# Designing a nanobody against an HxlR-type helix-turn-helix protein

The target was an HTH hxlR-type domain-containing protein from Bacteroidota, possibly a single domain of it.

Target sequence: MKTTISCPLHYTMSLIGTKWKPLVLFHLLDGPLRSGVLQKKVPEISNKMFTQTVRELEKDGLVARKVYPVVPPKVEYKLTSRGLSLKDILKGLDQWGENDLKQ

Starting nanobody, numbered sequentially along the chain like the target: QVQLQESGGGLVQAGGSLRLSCTYSGQTELINRLGWFRQAPGKERETVATIRVITKSTQYADAVKGRFTISRDNAKDTVYLEMNSLKPEDTAVYYCASSTGILPSFTPDNWGQGTQVTVSS

Computed backbone of the complex, before any changes:
Amino acid sequence: MKTTISCPLHYTMSLIGTKWKPLVLFHLLDGPLRSGVLQKKVPEISNKMFTQTVRELEKDGLVARKVYPVVPPKVEYKLTSRGLSLKDILKGLDQWGENDLKQ
Amino acid sequence: QVQLQESGGGLVQAGGSLRLSCTYSGQTELINRLGWFRQAPGKERETVATIRVITKSTQYADAVKGRFTISRDNAKDTVYLEMNSLKPEDTAVYYCASSTGILPSFTPDNWGQGTQVTVSS
């Protein structure tokens, strides 16, 4: 019967509140990326953690996975409409970081 | 490695317009910033305009604000510089550049060969 969500921000963090999820979402803002390219955009992520991250984002409806019928198979990820709705939040986090790096 | 090729330079009358194009290729997926620089005879190369790939945030030198526009067509892997209201002091070789760096200062990793823009009075 019960949810443990304490506020709307807590709900947001339950969807994107890991080290890797906002980074993956951010790098998809410019359009679809091949799986290998997307992983390279997120330095130091392991193959296992990358796979888990995109799978969870897909399950939550933030990312869509597309497999092309070519040899070898081509896998791309893109943001869904729901994922794209986070655009201004993700850009805001990036802008805050850029300003703080300027110090 | 990223390859950059500029085009669209030439001779134009003061007050005229030009559009520069720069096509980039190679390991382009890691580019974070693209930009246009220029070097007039006897002067240091200077930043003209930059664009961040993901956010599309732009920056311009004071001398070109309101006259020049940088833009990117990600489908064509091309960055443009739309130059309007050209002045003789805009005469320079214009260079396209790219960077994989994350810092606010644009430190280019790769340069194009340059295209000459000459603005006659």
């Amino acid at each position: 019967m019960k949810t443990t969500i304490s506020c709307p921000l807590h709900y947001t963090m339950s969807l994107i509140g890991t080290k890797w999820k906002p980074l993956v979402l951010f790098h998809l803002l410019d359009g679809p990326l091949r799986s290998g390219v997307l992983q390279k955009k997120v330095p130091e992520i392991s193959n296992k953690m990358f796979t888990q991250t995109v799978r969870e984002l897909e399950k939550d409806g933030l990312v869509a996975r597309k497999v092309y019928p070519v040899v070898p198979p081509k896998v791309e990820y893109k943001l869904t409409s729901r994922g794209l709705s986070l655009k201004d939040i993700l850009k805001g986090l990036d802008q805050w970081g850029e300003n703080d790096l300027k110090q | 490695q990223v390859q950059l090729q500029e085009s669209g330079g030439g001779l134009v009358q003061a007050g005229g317009s030009l559009r520069l194009s720069c096509t980039y290729s190679g390991q382009t997926e890691l580019i974070n910033r693209l930009g246009w620089f220029r070097q007039a005879p006897g002067k240091e190369r200077e930043t003209v305009a930059t664009i961040r790939v993901i956010t599309k945030s732009t920056q311009y030198a004071d001398a070109v604000k309101g006259r020049f526009t940088i833009s990117r067509d990600n489908a064509k892997d091309t960055v443009y510089l739309e130059m309007n209201s050209l002045k003789p002091e805009d005469t320079a070789v214009y260079y396209c550049a790219s960077s994989t760096g994350i810092l606010p200062s644009f430190t280019p990793d790769n340069w194009g060969q340059g295209t000459q823009v000459t603005v006659s009075s």

Every structure and binding outcome here was predicted by a model, and none was measured in an assay.

## CDR2 and the acidic helix face

In the first round, Arg52Asp undermined the predicted interaction. Arg52, in the binder's CDR2, had formed salt bridges with Asp94 and Glu98 on a target helix, and the mutant could not be placed with confidence. Aspartate probably turned that attraction into repulsion.

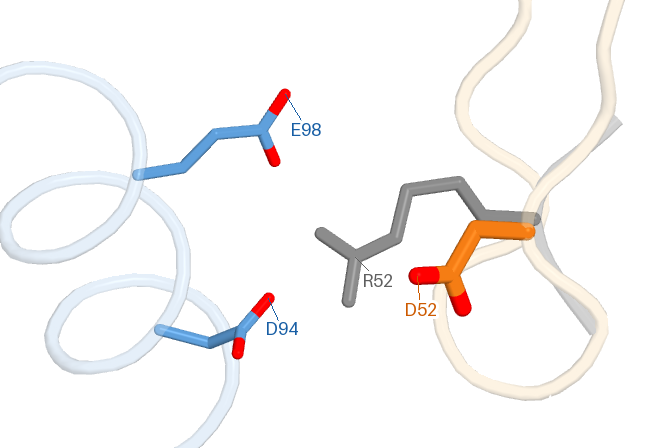
Arg52Asp beside the target's Asp94 and Glu98, with the old side chain in gray, the new one in orange and target residues in blue. Throughout, dashed lines are the polar contacts of just the one model drawn; only those that persist from model to model count as bonds in the text.

After Leu30Phe+Arg33Glu+Arg52Asp, the binder showed a large loss in predicted affinity. In CDR1, Leu30 had grazed the target's Lys41, while Arg33 had joined Arg52 in pairing with the target's Glu98. No reliable pose emerged. Two charge reversals facing one acidic patch were the likely cause, though the mutations could not be judged separately.

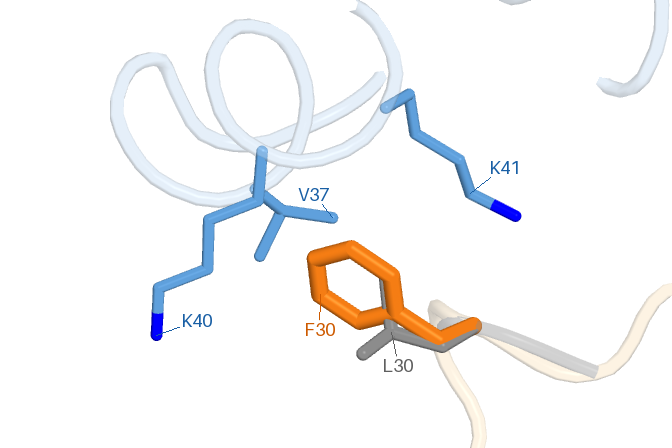
Leu30Phe near the target's Val37, Lys40 and Lys41, with the variant laid onto the earlier design's pose.

## CDR1 beside the target's Lys41

Introducing Ile31Thr gave no real shift in predicted binding. Isoleucine and threonine each only brushed the target's Lys41, so swapping a hydrophobic side chain for a smaller, polar one seemed to matter little here.

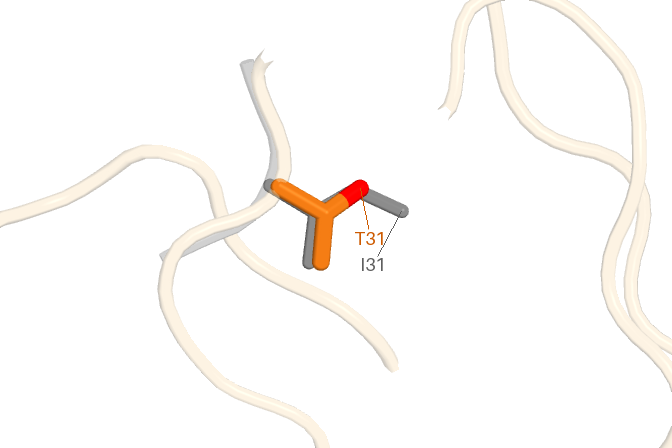
Ile31Thr, with no target residue close enough to be drawn.

With Asn32His, modelled binding suffered. The binder's Asn32 had made only glancing contact with the target's Lys41, yet histidine left the pose uncertain. The ring may have fitted the loop poorly, but so light a contact did not explain the loss.

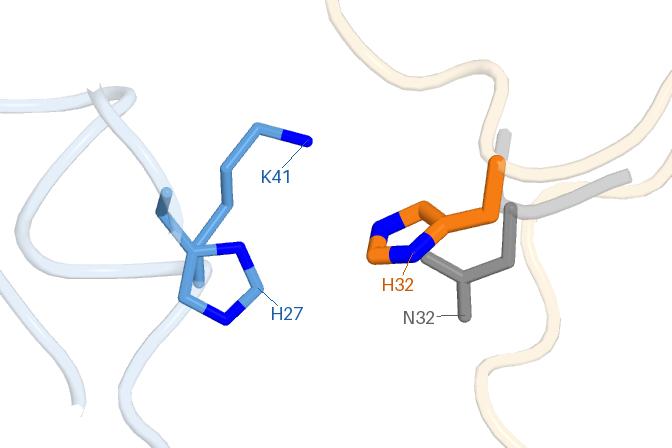
Asn32His with the target's His27 and Lys41.

## The edges of CDR2 and CDR1

Lys56Asp greatly reinforced the predicted interaction and became the new baseline. Lys56, in CDR2, had skimmed the target's Asp30, whereas aspartate made no lasting contact. The neighboring Thr55 also lost its packing and backbone hydrogen bond with the target's Lys91. Nothing in these contacts accounted for the gain.

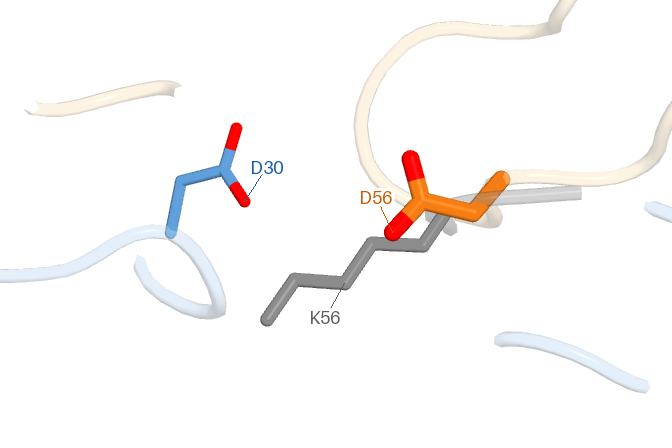
Lys56Asp near the target's Asp30.

Glu29Ser+Ser57Gly left predicted affinity about level with the baseline. The binder's Glu29 had made a backbone hydrogen bond to the target's Lys41, and serine packed against the adjacent Lys40 instead, perhaps an even trade. Position 57 in CDR2 had no steady contact as either serine or glycine.

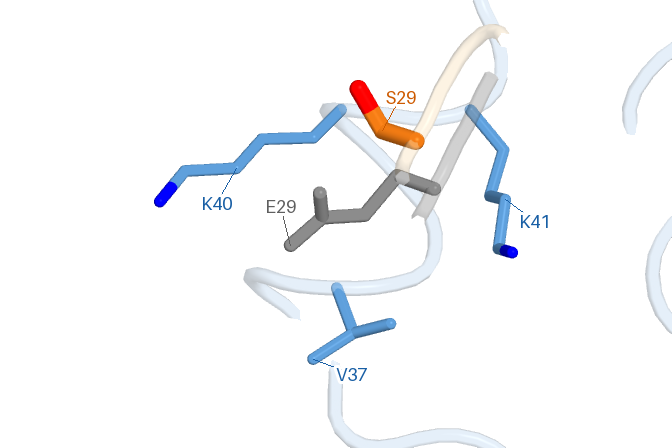
Glu29Ser with the target's Val37, Lys40 and Lys41.

Leu30Phe, now on its own, produced no clear change in computed binding. The leucine had rested on the target's Pro43, while the larger ring lay against Lys40 and Lys41, whose long side chains offer some nonpolar surface. The binder's Thr55 regained its packing on the target's Lys91, and Ser57 hydrogen-bonded to the target's Gln95. These additions brought no net benefit, and the baseline stood.

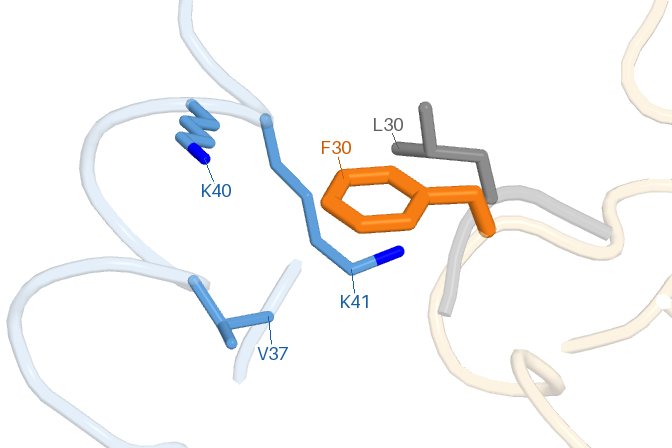
Leu30Phe with the target's Val37, Lys40 and Lys41, the old binder laid onto the new pose.

## Around the target's Glu98

Under Arg33Asn+Arg52Phe+Leu103Val, predicted binding suffered badly. Arg33 had paired with the target's Glu98 and Arg52 with both Asp94 and Glu98, while Leu103 in CDR3 had just reached the target's Leu101. The model found no convincing pose. Neither asparagine nor phenylalanine can form a salt bridge, so the lost positive charge was the likeliest explanation.

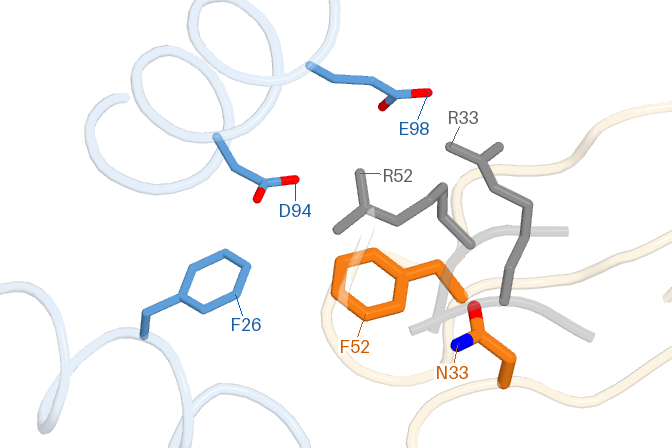
Arg52Phe and Arg33Asn with the target's Phe26, Asp94 and Glu98.

Val53Thr+Pro104Tyr strengthened the modelled interaction, and both were carried forward. Pro104, in CDR3, had packed against the target's Leu101 and Lys102. Tyrosine packed on Leu101 and Glu98 and also hydrogen-bonded to Glu98, suiting a surface that is part hydrophobic and part acidic. In CDR2, Thr53 lightly touched the target's Asp30, where valine had made no steady contact.

Elsewhere, the binder's Ile54 gained backbone hydrogen bonds to the target's Asp30 and Lys91, and Leu30 settled on the target's Val37. Framework Asn74 lost its bond to the Asp30 backbone. The tyrosine was a plausible contributor, but neither mutation was tested alone.

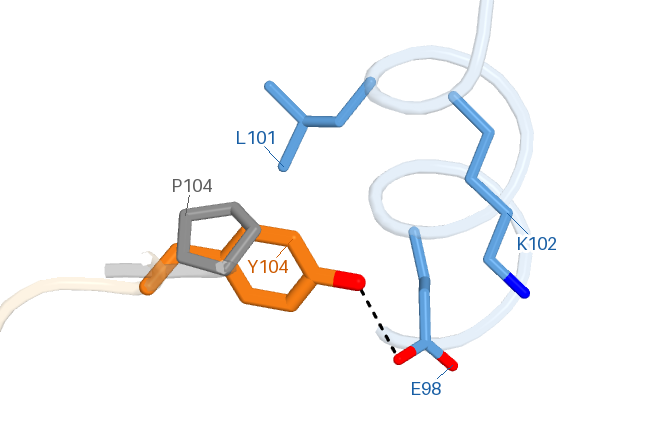
Pro104Tyr with the target's Glu98, Leu101 and Lys102, the old binder laid onto the new pose.

## Along CDR3

After Ser105Arg, predicted affinity fell below the baseline. Neither side chain held a contact with the target, but two backbone hydrogen bonds disappeared: binder Ile31 to target Lys41, and binder Ile54 to target Asp30. Any effect was therefore probably indirect.

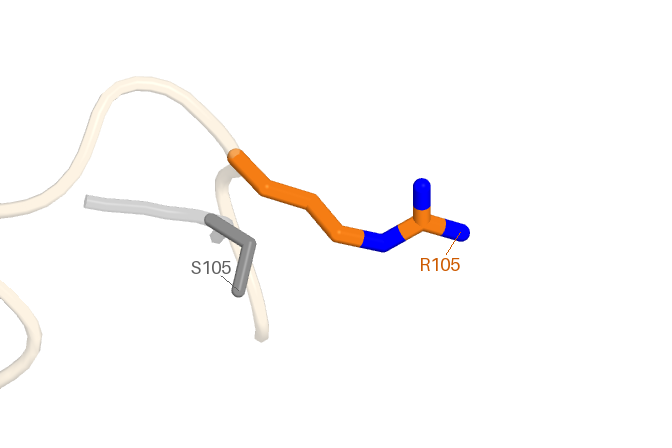
Ser105Arg, with no target residue near enough to be drawn.

Introducing Arg33Ala+Gly101Ser+Ile102Pro improved predicted binding and set a new baseline. The binder's Arg33 had by then lost steady contact with the target, so alanine gave up no salt bridge. Position 101 stayed clear of the target before and after. Ile102 had packed on the target's Pro43, and proline touched both Pro43 and Lys41. Replacing a glycine and adding a proline may have stiffened CDR3 in a useful shape, though the credit could not be divided among the three mutations.

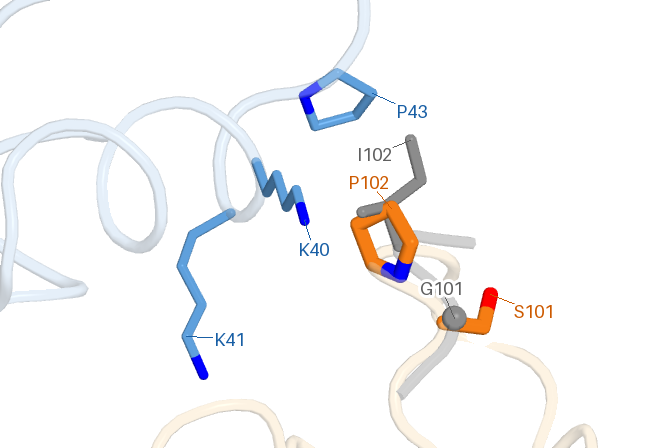
Ile102Pro and Gly101Ser with the target's Lys40, Lys41 and Pro43.

With Ser105Arg+Thr107Lys, computed binding was essentially unaffected. Neither CDR3 position engaged the target before or after, so the added positive charges apparently had no partner within reach.

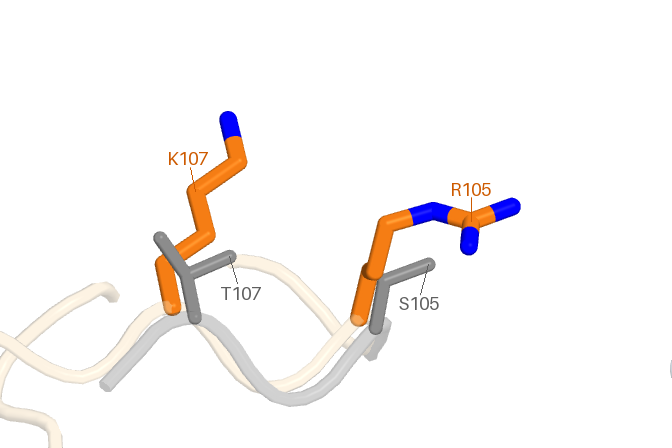
Ser105Arg and Thr107Lys, with no target residue close enough to appear.

## The CDR2 tip and CDR3

Ile54Lys+Ser57Lys+Pro102Ala severely undermined the predicted interaction. Ile54 had packed against the target's Phe26, His27, Leu29 and Asp30, with backbone hydrogen bonds to Asp30 and Lys91. Ser57 had hydrogen-bonded to the target's Glu98, and Pro102 had rested on its Lys41 and Pro43. The variant had no trustworthy pose. Forcing a charge into the largely hydrophobic site of Ile54 was a likely problem, although three contact points changed at once.

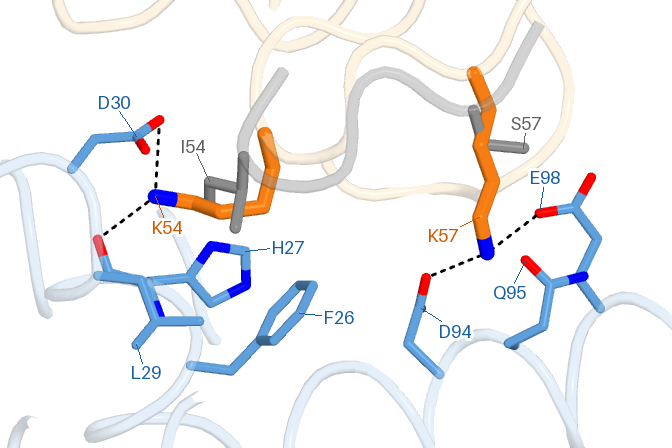
Ile54Lys and Ser57Lys with the target's Phe26, His27, Leu29, Asp30, Asp94, Gln95 and Glu98.

Ser105Arg, tried alone on this newer baseline, left predicted affinity about the same. Once more, neither serine nor arginine made a steady contact. The earlier penalty did not recur, suggesting that it depended on the surrounding sequence or on variation between predictions.

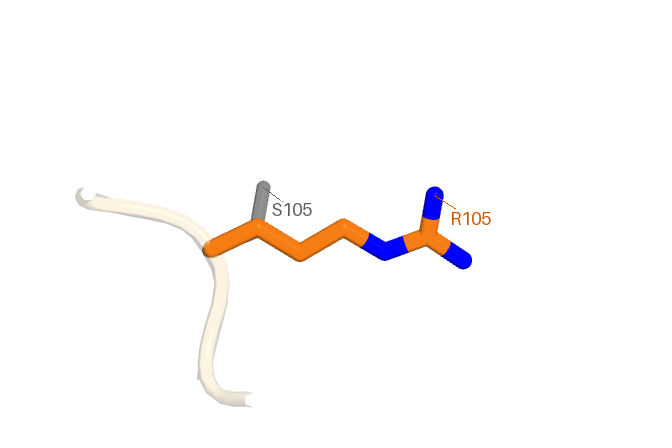
Ser105Arg, with no target residue within drawing range.

Thr55Lys+Tyr104Thr brought a steep decline in modelled binding. Thr55 had packed on the target's Phe26. Lysine instead formed salt bridges with Asp94 and Glu98, hydrogen-bonded to Gln95 and packed on Lys91 and Asp94. Thr104 kept the contact with the target's Leu101 but lost the tyrosine's hold on Glu98.

The binder's Ile54 also lost both backbone hydrogen bonds, and its Gln59 came off the target's Lys102. The new salt bridges apparently could not repay these losses.

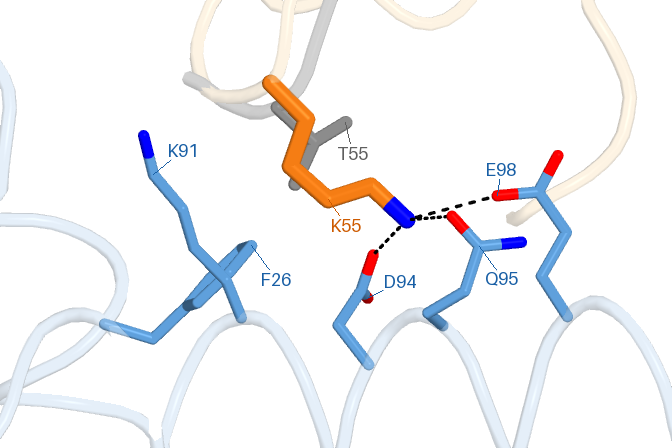
Thr55Lys with the target's Phe26, Lys91, Asp94, Gln95 and Glu98.

## Across the three loops

With Leu30His+Arg52Ser+Tyr104His, predicted binding dropped sharply and the nanobody adopted a different pose. His30 lost the leucine's packing on the target's Val37. Ser52 hydrogen-bonded to the target's Asp30 in place of the arginine's salt bridges to Asp94 and Glu98. His104 left the target's Glu98 and Leu101 to pack on Asp30, Gly31 and Leu33, bonding to the backbone of the first two. Removing two links to the acidic helix face together may have let the binder slide away from it.

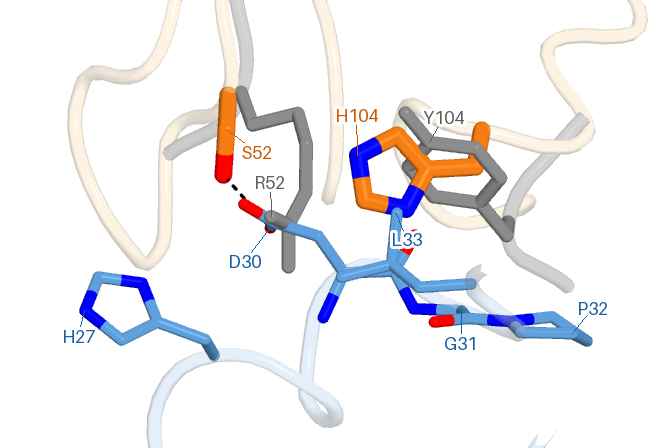
Tyr104His and Arg52Ser with the target's His27, Asp30, Gly31, Pro32 and Leu33, the old binder laid onto the new pose.

Leu30Ile+Gln59His greatly weakened the computed interaction. Position 30 moved from the target's Val37 to its Leu33 and made a backbone hydrogen bond to Lys41, as did the binder's Thr100. However, the binder's Glu29 and Ile31 lost their own backbone bonds to Lys41, and Glu29 also left Val37. In CDR2, His59 failed to keep the glutamine's packing on the target's Lys102. Isoleucine branches closer to the backbone than leucine and may have reshaped CDR1, but either mutation could have been responsible.

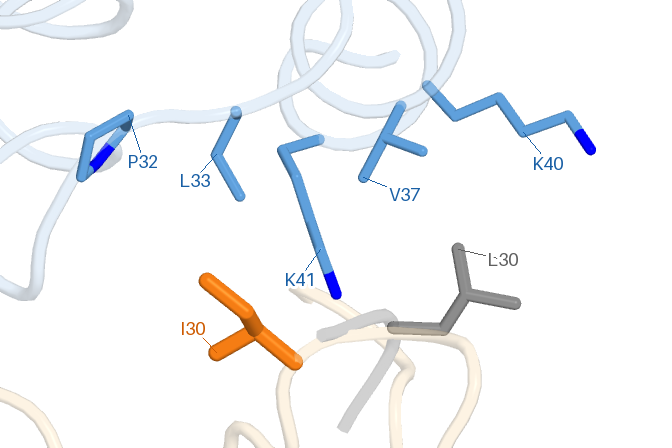
Leu30Ile with the target's Pro32, Leu33, Val37, Lys40 and Lys41.

After Arg52His+Ile54Val+Tyr104Arg, predicted affinity fell far below the baseline. His52 made no steady contact, and Arg104 took over the salt bridges to the target's Asp94 and Glu98 while giving up the tyrosine's packing on Leu101. The smaller Val54 kept the target's Phe26, Leu29 and Lys91 but lost His27 and Asp30.

The binder's Asn74 regained its bond to the Asp30 backbone, while Ser57 and Gln59 let go of the target's Glu98 and Lys102. Supplying the charge from another loop seemed a poor substitute for the lost fit.

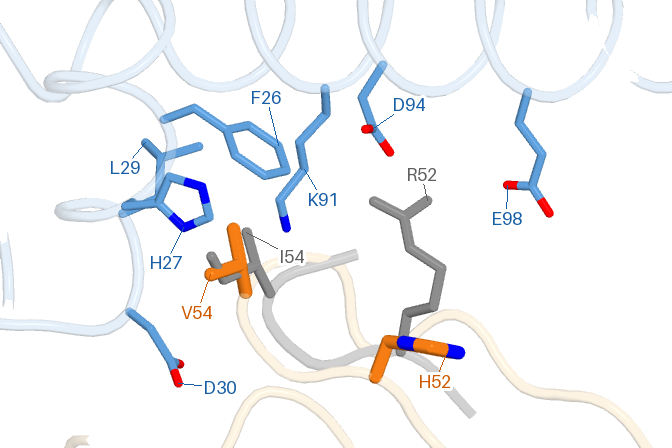
Ile54Val and Arg52His with the target's Phe26, His27, Leu29, Asp30, Lys91, Asp94 and Glu98.

## The whole interface

The best design came from round 11 and carried Arg33Ala+Val53Thr+Lys56Asp+Gly101Ser+Ile102Pro+Pro104Tyr. It was predicted to bind far better than the starting nanobody, with a confidently modelled interface.

Its sequence: QVQLQESGGGLVQAGGSLRLSCTYSGQTELINALGWFRQAPGKERETVATIRTITDSTQYADAVKGRFTISRDNAKDTVYLEMNSLKPEDTAVYYCASSTSPLYSFTPDNWGQGTQVTVSS

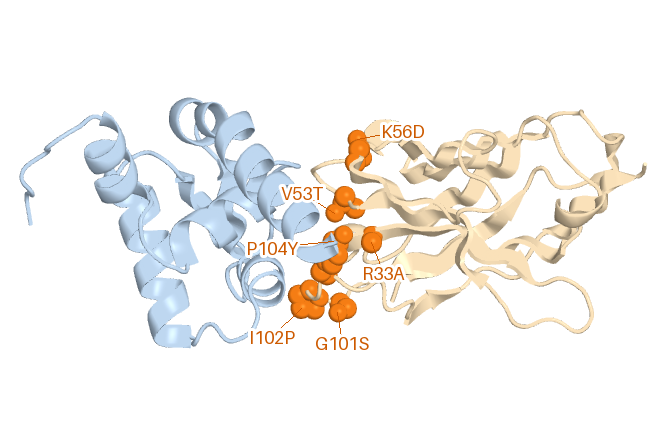
The final complex, with the target in pale blue, the binder in pale orange and side chains that differ from the start as orange spheres.

## What this target wants

The predictions favored an arginine at binder position 52, facing the target's Asp94 and Glu98. Every variant that replaced it fared worse, although only aspartate was tested alone. Tyr104 complemented it with a hydrogen bond to Glu98 and a ring against Leu101, while polar Ser57 and Gln59 met Glu98 and Lys102 on the same face.

At the CDR2 tip, they favored a full-sized hydrophobic side chain, Ile54, against the target's Phe26, His27 and Leu29, with Thr55 beside it and framework Arg72 paired with the target's Asp30. Aspartate was strongly preferred to lysine at binder position 56, for reasons the contacts did not reveal.

Around the target's Lys41, the favored design made hydrogen bonds from Glu29, Ile31 and Asn32, with nonpolar packing from Leu30 on Val37 and Pro102 on Lys41 and Pro43.

The predictions argued against acidic residues facing Asp94 and Glu98, histidine at binder position 32, and combinations that traded away Ile54 or Tyr104, even when new salt bridges formed. Extra positive charge at binder positions 105 and 107, clear of the target, brought no predicted gain.